# Nanobody mutations against a Psychrobacter KfrA domain protein

Target, a KfrA N-terminal DNA-binding domain-containing protein from Psychrobacter: MLSIEAKSKVKERVVSKAEIRFLEAFERLKSNKPEIVPKGTPVSQNNVAKETGVNPSALRSSRYPELTQKIQKWIEDHKEDVVQKSSRQMMLAQKSKNRDLREQIISLKEQRDKSLSMLVETQSEVIRLTLENQRLKSQIPVVNATRLK

Starting binder, a nanobody (VHH): QVQLQESGGGLVQAGGSLRLSCAASGHTSSIKTVGWFRQAPGKEREFVGAIIPGYRLISYADSVKDRFTISRDNAKNTVYLEMNNLKPEDTAVYYCAAKLSLARPFYDPGGYDYWGQGTQVTVSS

Folding the sequences together gives this model.
């Protein structure tokens, strides 16, 4: 009787900073925005603990029964989505990486082509100036300073 | 979209008590965490405690956990900070803040989206 009345009078449970950090990690994994584990890491009790950056064994049902139960319920409610999303997320990450590499190749080819075009234009201008310099030099009389007397 | 207004600050003798209120208005259903912070002159803003209503959880800074109590009244969209056995080192401007995401650390003021203007608490020796 006392425990029932205590629960009805105290709606909020006071918890350690560690429990809330696990909760925040759980939320980051659900939205696939982790800060410590790789992007695409599936939601699991072990991975929530890893995402806190502290002792991963600290998140266990004996110590955090309410939180671990919420994690397991979320996993069960999204079982096919979590498995499919994890596999799909890995595939999408690889496809995104491949697309980024292809775009980089295209950009580098464009830079190469621009540089080659500029080189050709510069070489042509050097040739033109060299020929004009030779033409102008042939119009200048040669003066032999030792013959002046 | 969310407005927060603190009240209840003032001058109190050491050993005394005060209750601060943080009234929220606007899109209050989007609030995931309400936190209390304090800032003494020349110091950085310090975490005091927080409530996460959706999970029914409360956590306190170690320095205040036996003296301060956070509670809420959902009908009034108000969170309270009851401060007991106040000490001169509790003197600060107290802020409430609202966080719209559970993805960022609850004790980091940089993770909070909306802030009240603050209320001064002064504890005389």
């Amino acid at each position: 009787m006392l425990s029932i009345e205590a629960k009805s009078k105290v709606k909020e449970r006071v918890v350690s900073k560690a429990e809330i950090r696990f909760l925040e990690a759980f939320e980051r994994l659900k939205s696939n925005k982790p800060e410590i584990v790789p992007k695409g890491t599936p939601v699991s009790q072990n991975n929530v603990a890893k995402e806190t950056g502290v002792n991963p064994s600290a998140l266990r049902s004996s110590r955090y029964p309410e939180l671990t139960q919420k994690i397991q319920k979320w996993i069960e409610d999204h079982k096919e989505d979590v498995v499919q999303k994890s596999s799909r997320q890995m595939m999408l990450a690889q496809k995104s990486k491949n697309r980024d590499l292809r775009e980089q190749i295209i950009s580098l080819k464009e830079q190469r082509d621009k540089s080659l075009s500029m080189l050709v234009e510069t070489q042509s201008e050097v040739i033109r100036l060299t020929l004009e310099n030779q033409r102008l030099k042939s119009q200048i009389p040669v003066v032999n300073a030792t013959r002046l007397k | 979209q969310v407005q927060l207004q603190e009240s209840g600050g003032g001058l109190v003798q050491a050993g005394g008590s005060l209750r601060l209120s943080c009234a929220a208005s606007g899109h209050t259903s989007s609030i995931k965490t309400v936190g209390w912070f304090r800032q003494a002159p020349g110091k950085e803003r310090e975490f005091v405690g927080a409530i996460i209503p959706g999970y029914r959880l409360i956590s306190y800074a170690d320095s205040v956990k036996d003296r301060f109590t956070i509670s809420r009244d959902n009908a009034k969209n108000t969170v309270y900070l009851e401060m007991n056995n106040l000490k001169p080192e509790d003197t600060a401007v107290y802020y409430c803040a609202a966080k719209l995401s559970l993805a960022r650390p609850f004790y980091d003021p940089g993770g909070y989206d909306y802030w009240g203007q603050g209320t001064q608490v002064t504890v005389s020796s």

The site has two parts. The target's loop from Glu12 to Val15 pairs backbone to backbone with the binder's CDR2. Beside it, a helical surface presenting Lys17, Ile20, Leu23, Glu24, Glu27, Arg28 and Lys70 meets both CDR2 and CDR3.

All structures and binding outcomes here come from computer models, not measurements. Numbering is sequential along each chain, with no antibody scheme. Every mutation is in the binder and is made on the working design, the best one so far.

## 1. p.Tyr55Ile+p.Arg56Trp+p.Ala103Gln+p.Tyr107Glu

In CDR2, Tyr55 lies against target Leu23 and Lys70 and hydrogen-bonds to Glu27, while Arg56 touches target Glu12 and pairs with the Arg13 backbone. In CDR3, the Ala103 backbone bonds to target Arg28, and Tyr107 touches target Arg21.

The variant's predicted grip on the target is far looser than before. No reliable pose emerges, and the mutations cannot be judged separately.

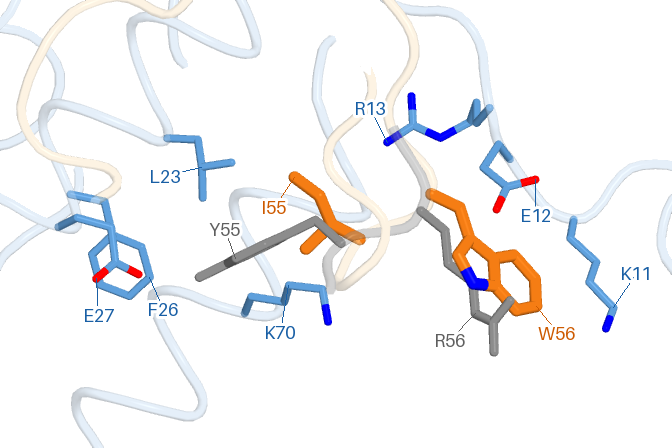
p.Tyr55Ile and p.Arg56Trp laid onto the earlier pose near target Glu12, Arg13, Leu23 and Glu27, with old side chains gray, new ones orange and target residues blue. Here and below, any dashes link polar atoms that lie close in one sampled model; the text follows the consensus of the predictions, so the two can differ.

## 2. p.Arg56Tyr+p.Ala103Val+p.Arg104Ser+p.Phe106Trp

Arg56 and Ala103 sit as above, and Arg104 grazes target Glu24. Phe106, in CDR3, covers target Lys17, Ile20 and Glu24, and its backbone bonds to Glu24.

The complex is likely far looser than with the working design. Its geometry is uncertain, so contacts offer no explanation.

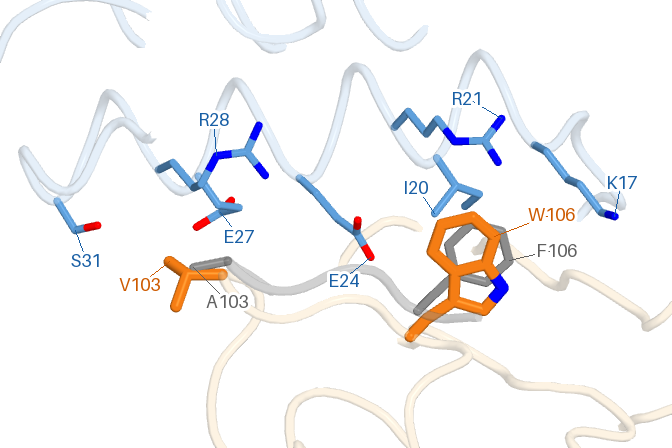
p.Phe106Trp and p.Ala103Val near target Lys17, Ile20, Glu24 and Arg28.

## 3. p.Leu57Ala

Leu57, in CDR2, rests on target Arg13 and Val15.

Predicted affinity goes down. Alanine reaches Val15 but not Arg13, and the reduced cover over the loop probably outweighs a new contact between binder Ser59 and target Ile20.

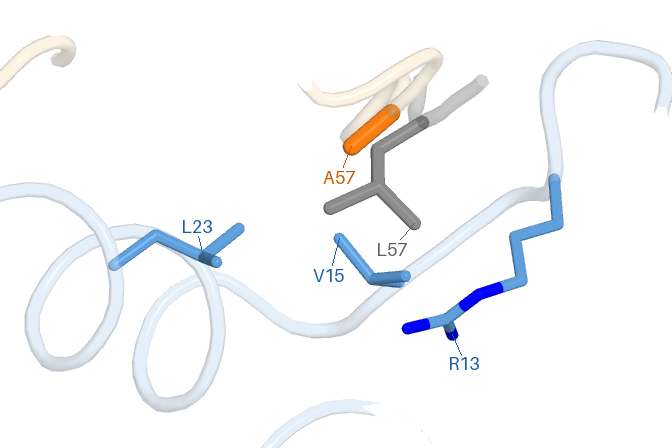
p.Leu57Ala with target Arg13, Val15 and Leu23.

## 4. p.Ile51His

Ile51, in CDR2, leans on target Glu12.

This mutation produces no net change in predicted binding and is not kept. Histidine retains the contact and adds a hydrogen bond to Glu12, which may only repay the cost of taking polar groups out of water.

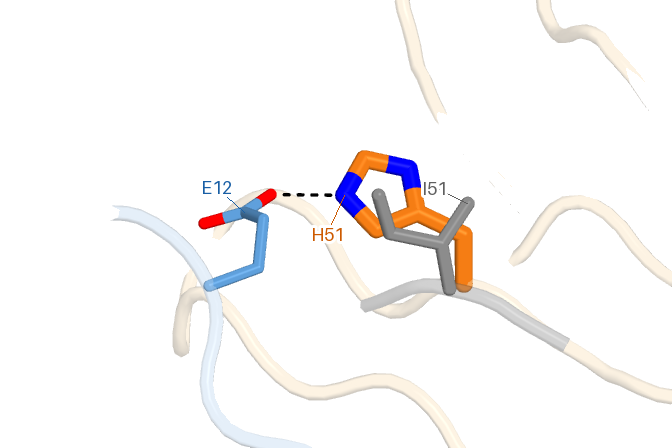
p.Ile51His with target Glu12.

## 5. p.Phe106Ile

The Phe106 ring spans target Lys17, Ile20 and Glu24.

The target is expected to find this variant a tighter partner, and it becomes the working design. Ile106 packs against Ile20 alone and keeps the backbone bond to Glu24. Binder Ser59 trades its bond to target Val15 for contact with Ile20, while binder Ile52 and Tyr107 ease away from target Ile20 and Arg21, respectively. A compact aliphatic group may fit this hydrophobic spot between charged residues better than a ring.

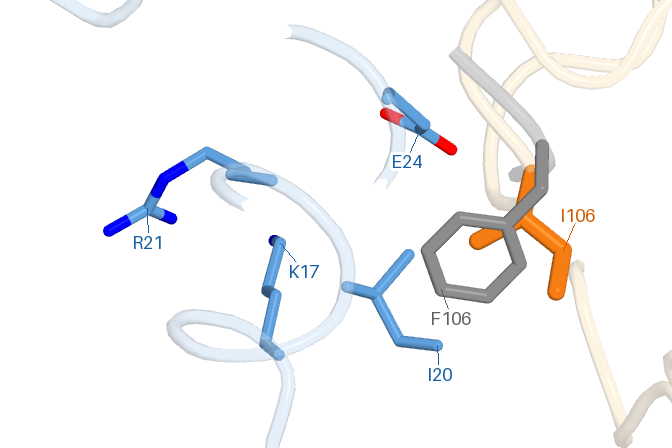
p.Phe106Ile with target Lys17, Ile20, Arg21 and Glu24.

## 6. p.Ile52Phe

Ile52, in CDR2, now only brushes target Ile20.

The variant is likely to bind far less avidly than the working design. It has no dependable pose, perhaps because there is too little room for a ring.

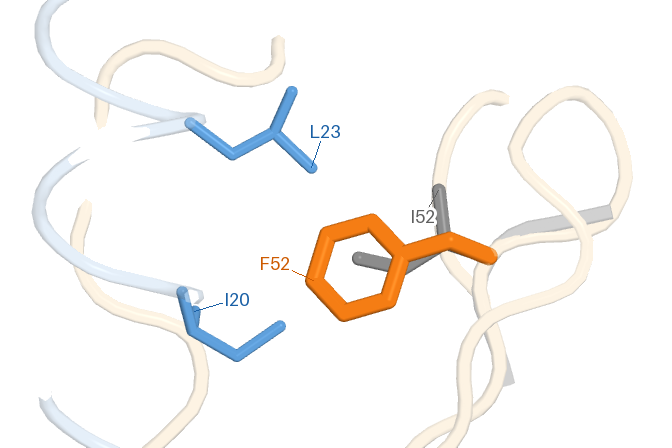
p.Ile52Phe with target Ile20 and Leu23.

## 7. p.Ile58Asn

Ile58, in CDR2, touches target Glu12 and forms backbone hydrogen bonds with Arg13 and Val15.

The modelled grip is looser than before. Asn58 keeps all of these and also touches target Val14, so the contacts do not explain the loss. Isoleucine's preference for an extended backbone may help the pairing.

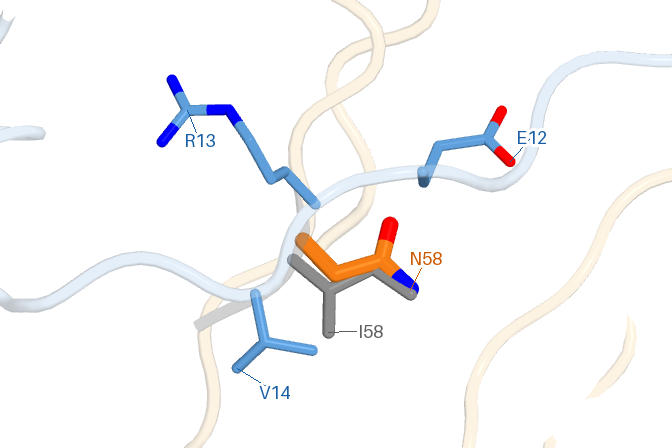
p.Ile58Asn with target Glu12, Arg13 and Val14.

## 8. p.Ile52Met+p.Tyr55Ile+p.Leu102Ile+p.Tyr107Phe

Ile52 skims target Ile20, and Tyr55 contacts target Leu23, Glu27 and Lys70. In CDR3, Leu102 rests on target Glu27 and Tyr107 on target Lys17.

The complex is likely much looser than with the working design, and its pose is unresolved. As in variant 1, Tyr55 loses its ring and hydroxyl, but neither variant isolates that change.

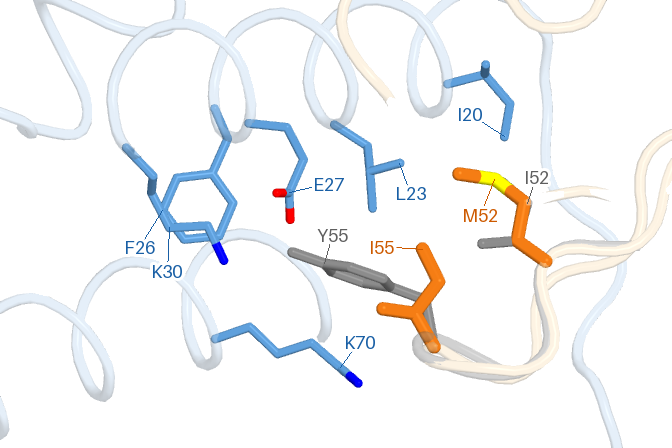
p.Tyr55Ile and p.Ile52Met laid onto the earlier pose near target Ile20, Leu23, Glu27 and Lys70.

## 9. p.Ile106Tyr

Ile106 sits on target Ile20, with its backbone bonded to Glu24.

Predicted affinity falls. Tyrosine keeps the bond and spreads over Lys17, Ile20 and Glu24 as phenylalanine did, while binder Ile52 and Ile58 regain target Ile20 and Val14, respectively. Both rings touch more than isoleucine yet fare worse, suggesting that shape matters more than reach here.

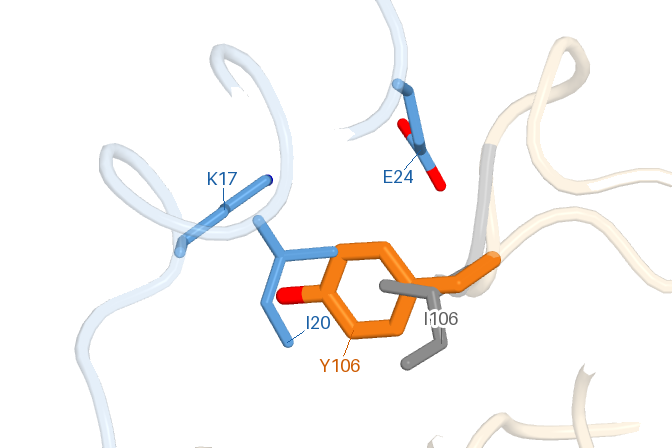
p.Ile106Tyr with target Lys17, Ile20 and Glu24.

## 10. p.Ser59Ile

Ser59, in CDR2, touches target Ile20.

Introduced into the working design, this mutation produces a predicted gain in binding and is carried forward. Ile59 meets the same residue, probably burying it better than a small polar side chain can. The gain comes although binder Tyr55 stops packing against target Glu27 and binder Ala103 loses its backbone bond to target Arg28.

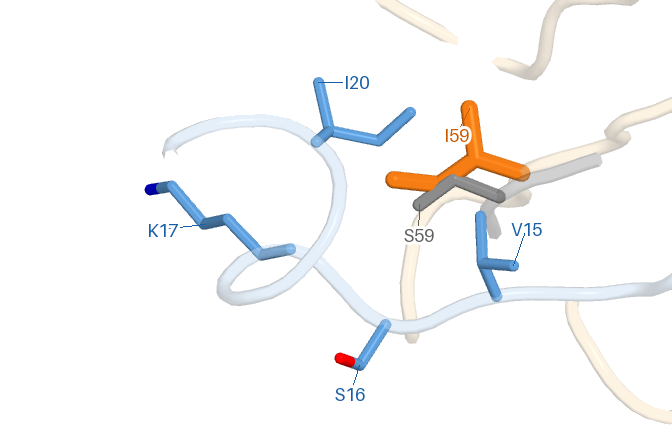
p.Ser59Ile with target Val15, Lys17 and Ile20.

## 11. p.Leu102Lys

Leu102 lies against target Glu27.

The target is expected to find this variant a looser partner. Lysine touches Glu27, as binder Tyr55 does again, but forms no salt bridge. It plausibly gives up leucine's hydrophobic bulk without gaining a charge pair.

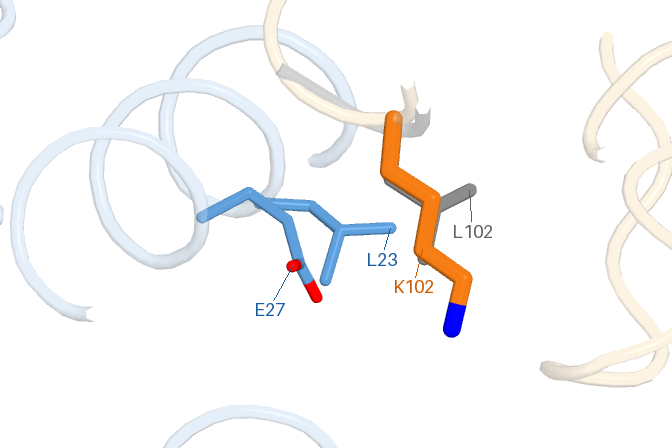
p.Leu102Lys with target Leu23 and Glu27.

## 12. p.Ile58Trp+p.Leu102Lys+p.Arg104Tyr+p.Tyr107Trp

Ile58 pairs with the target loop, while Leu102, Arg104 and Tyr107 meet target Glu27, Glu24 (faintly) and Lys17, respectively.

The variant is likely to bind much less avidly than the working design, and it cannot be placed reliably. Lys102 is unfavorable alone, and the bulky aromatics may add to the damage.

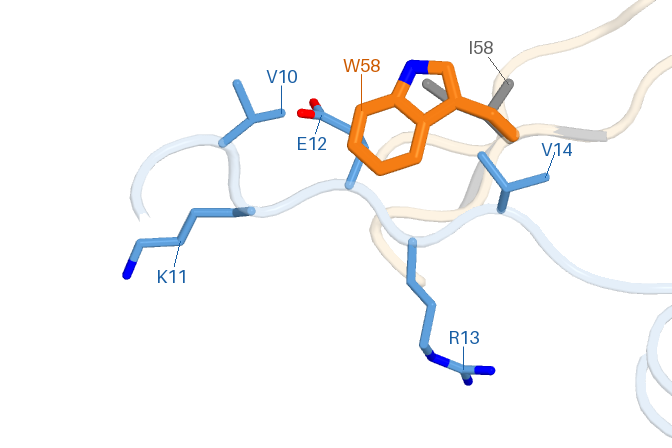
p.Ile58Trp laid onto the earlier pose near target Glu12, Arg13 and Val14.

## 13. p.Ala103Tyr

Ala103 now packs against target Glu27 and Arg28.

The computed grip is no tighter or looser than before, so the working design stands. Tyrosine keeps both contacts and hydrogen-bonds to target Lys33. A bond to a flexible, probably exposed lysine may be worth little.

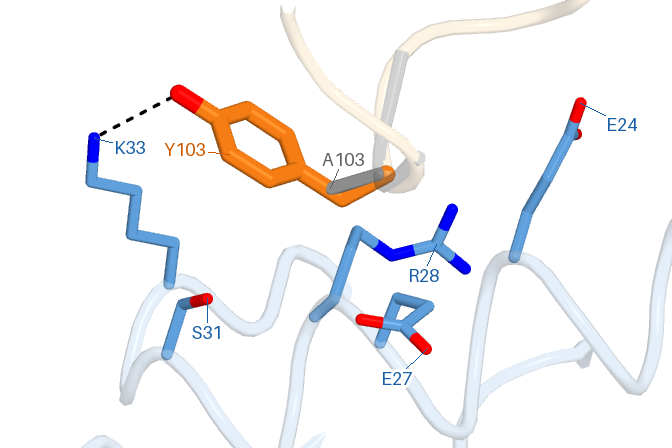
p.Ala103Tyr with target Glu27, Arg28 and Lys33.

## 14. p.Tyr55Phe

Tyr55 lies on target Leu23 and Lys70 and hydrogen-bonds to Glu27.

The complex is likely looser than with the working design. Phenylalanine preserves the packing but lacks the hydroxyl, which points to the Glu27 bond as a real contributor.

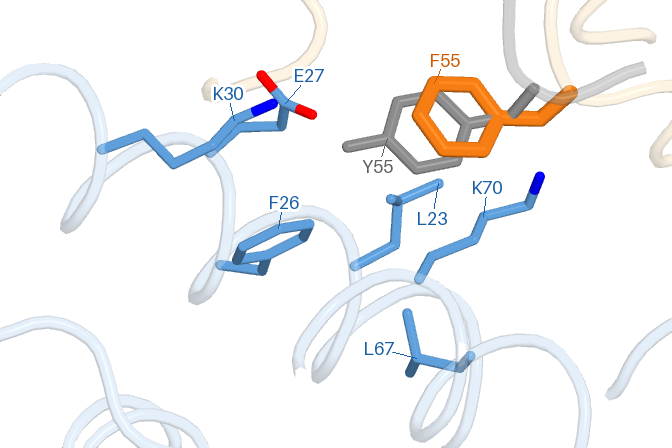
p.Tyr55Phe with target Leu23, Glu27 and Lys70.

## 15. p.Ala103Leu

Ala103 offers only a methyl side chain to target Glu27 and Arg28.

Predicted affinity stays about the same, and the mutation is not kept. Leucine touches both residues, and the backbone bond to Arg28 returns. With alanine, tyrosine and leucine faring alike, this position appears tolerant.

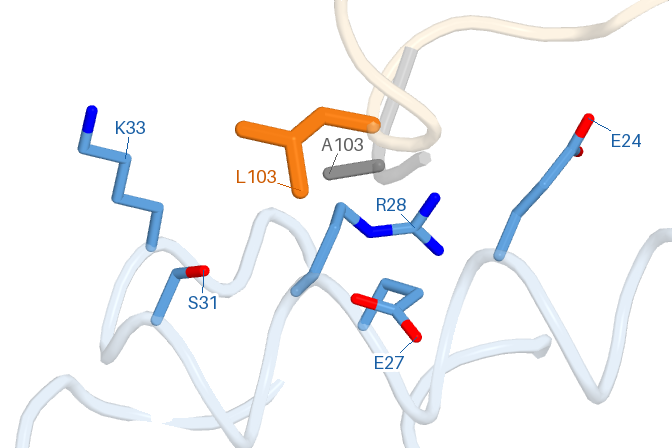
p.Ala103Leu with target Glu27, Arg28 and Lys33.

## 16. p.Gly54Ser+p.Arg56Gly+p.Leu57Ala+p.Ala103Tyr

Gly54, in CDR2, has no steady target contact. Arg56 meets target Glu12 and Arg13, Leu57 covers target Arg13 and Val15, and Ala103 touches target Glu27 and Arg28.

Together these produce a predicted gain in binding, and all are carried forward. The pose shifts, and the Ser54 backbone bonds to target Lys70. Gly56 leaves Glu12 but still pairs with Arg13, Ala57 retains only Val15, and Tyr103 bonds to target Lys33. Binder Ile52 gains target Leu23, and Tyr55 adds packing against target Glu27 and Leu67.

Tried alone on earlier designs, Ala57 is unfavorable and Tyr103 neutral. The reshaped CDR2 may settle closer to the helices, but no single mutation can take the credit.

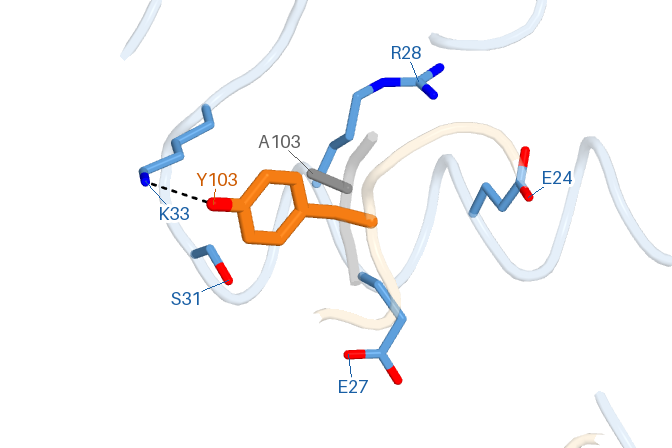
p.Ala103Tyr with target Glu24, Glu27, Arg28 and Lys33.

## 17. p.Asp108Glu

Asp108, in CDR3, makes no lasting contact with the target.

The target is expected to find this variant an essentially unchanged partner, and it is not kept. Glutamate has the same charge and also stays clear of the target, which likely explains the result.

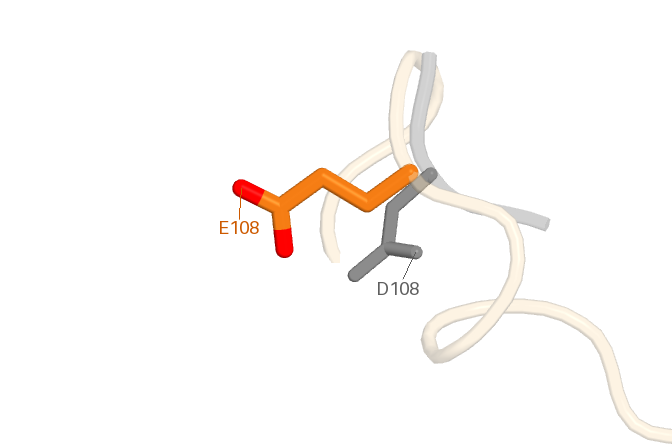
p.Asp108Glu, with no target residue close enough to draw.

## The best design

Variant 16 is the best overall, with a confidently modelled interface and far better predicted binding than the start. It carries p.Gly54Ser+p.Arg56Gly+p.Leu57Ala+p.Ser59Ile+p.Ala103Tyr+p.Phe106Ile.

Final sequence: QVQLQESGGGLVQAGGSLRLSCAASGHTSSIKTVGWFRQAPGKEREFVGAIIPSYGAIIYADSVKDRFTISRDNAKNTVYLEMNNLKPEDTAVYYCAAKLSLYRPIYDPGGYDYWGQGTQVTVSS

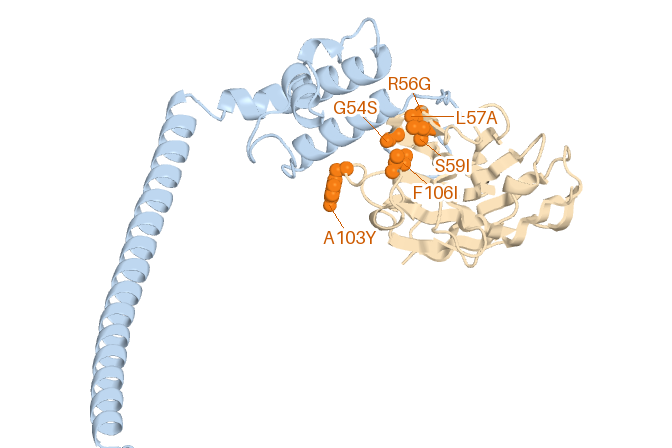
The whole final complex, with the target pale blue, the binder pale orange and the side chains that differ from the start as orange spheres.

## What the target wants

The predictions favor a CDR2 that pairs with the backbone of target Arg13 and Val15 through binder positions 56 and 58, with isoleucine preferred to asparagine at 58. Target Ile20 is best served by branched hydrophobic side chains, here isoleucines at binder 59 and 106. Binder 55 favors tyrosine, with its ring against target Leu23, Phe26, Leu67 and Lys70 and its hydroxyl bonded to Glu27. Binder Ile52 and Leu102 flank it on target Leu23 and Glu27. The final model also has framework salt bridges, from binder Asp62 to target Lys17 and from binder Arg72 to target Glu12, though no variant tests them.

The predictions disfavor aromatic rings at binder 52 and 106, lysine at 102, and shortening Leu57 on its own. Positions 51, 103 and 108 tolerate the single substitutions tried, but none improves predicted binding, even where it adds a hydrogen bond.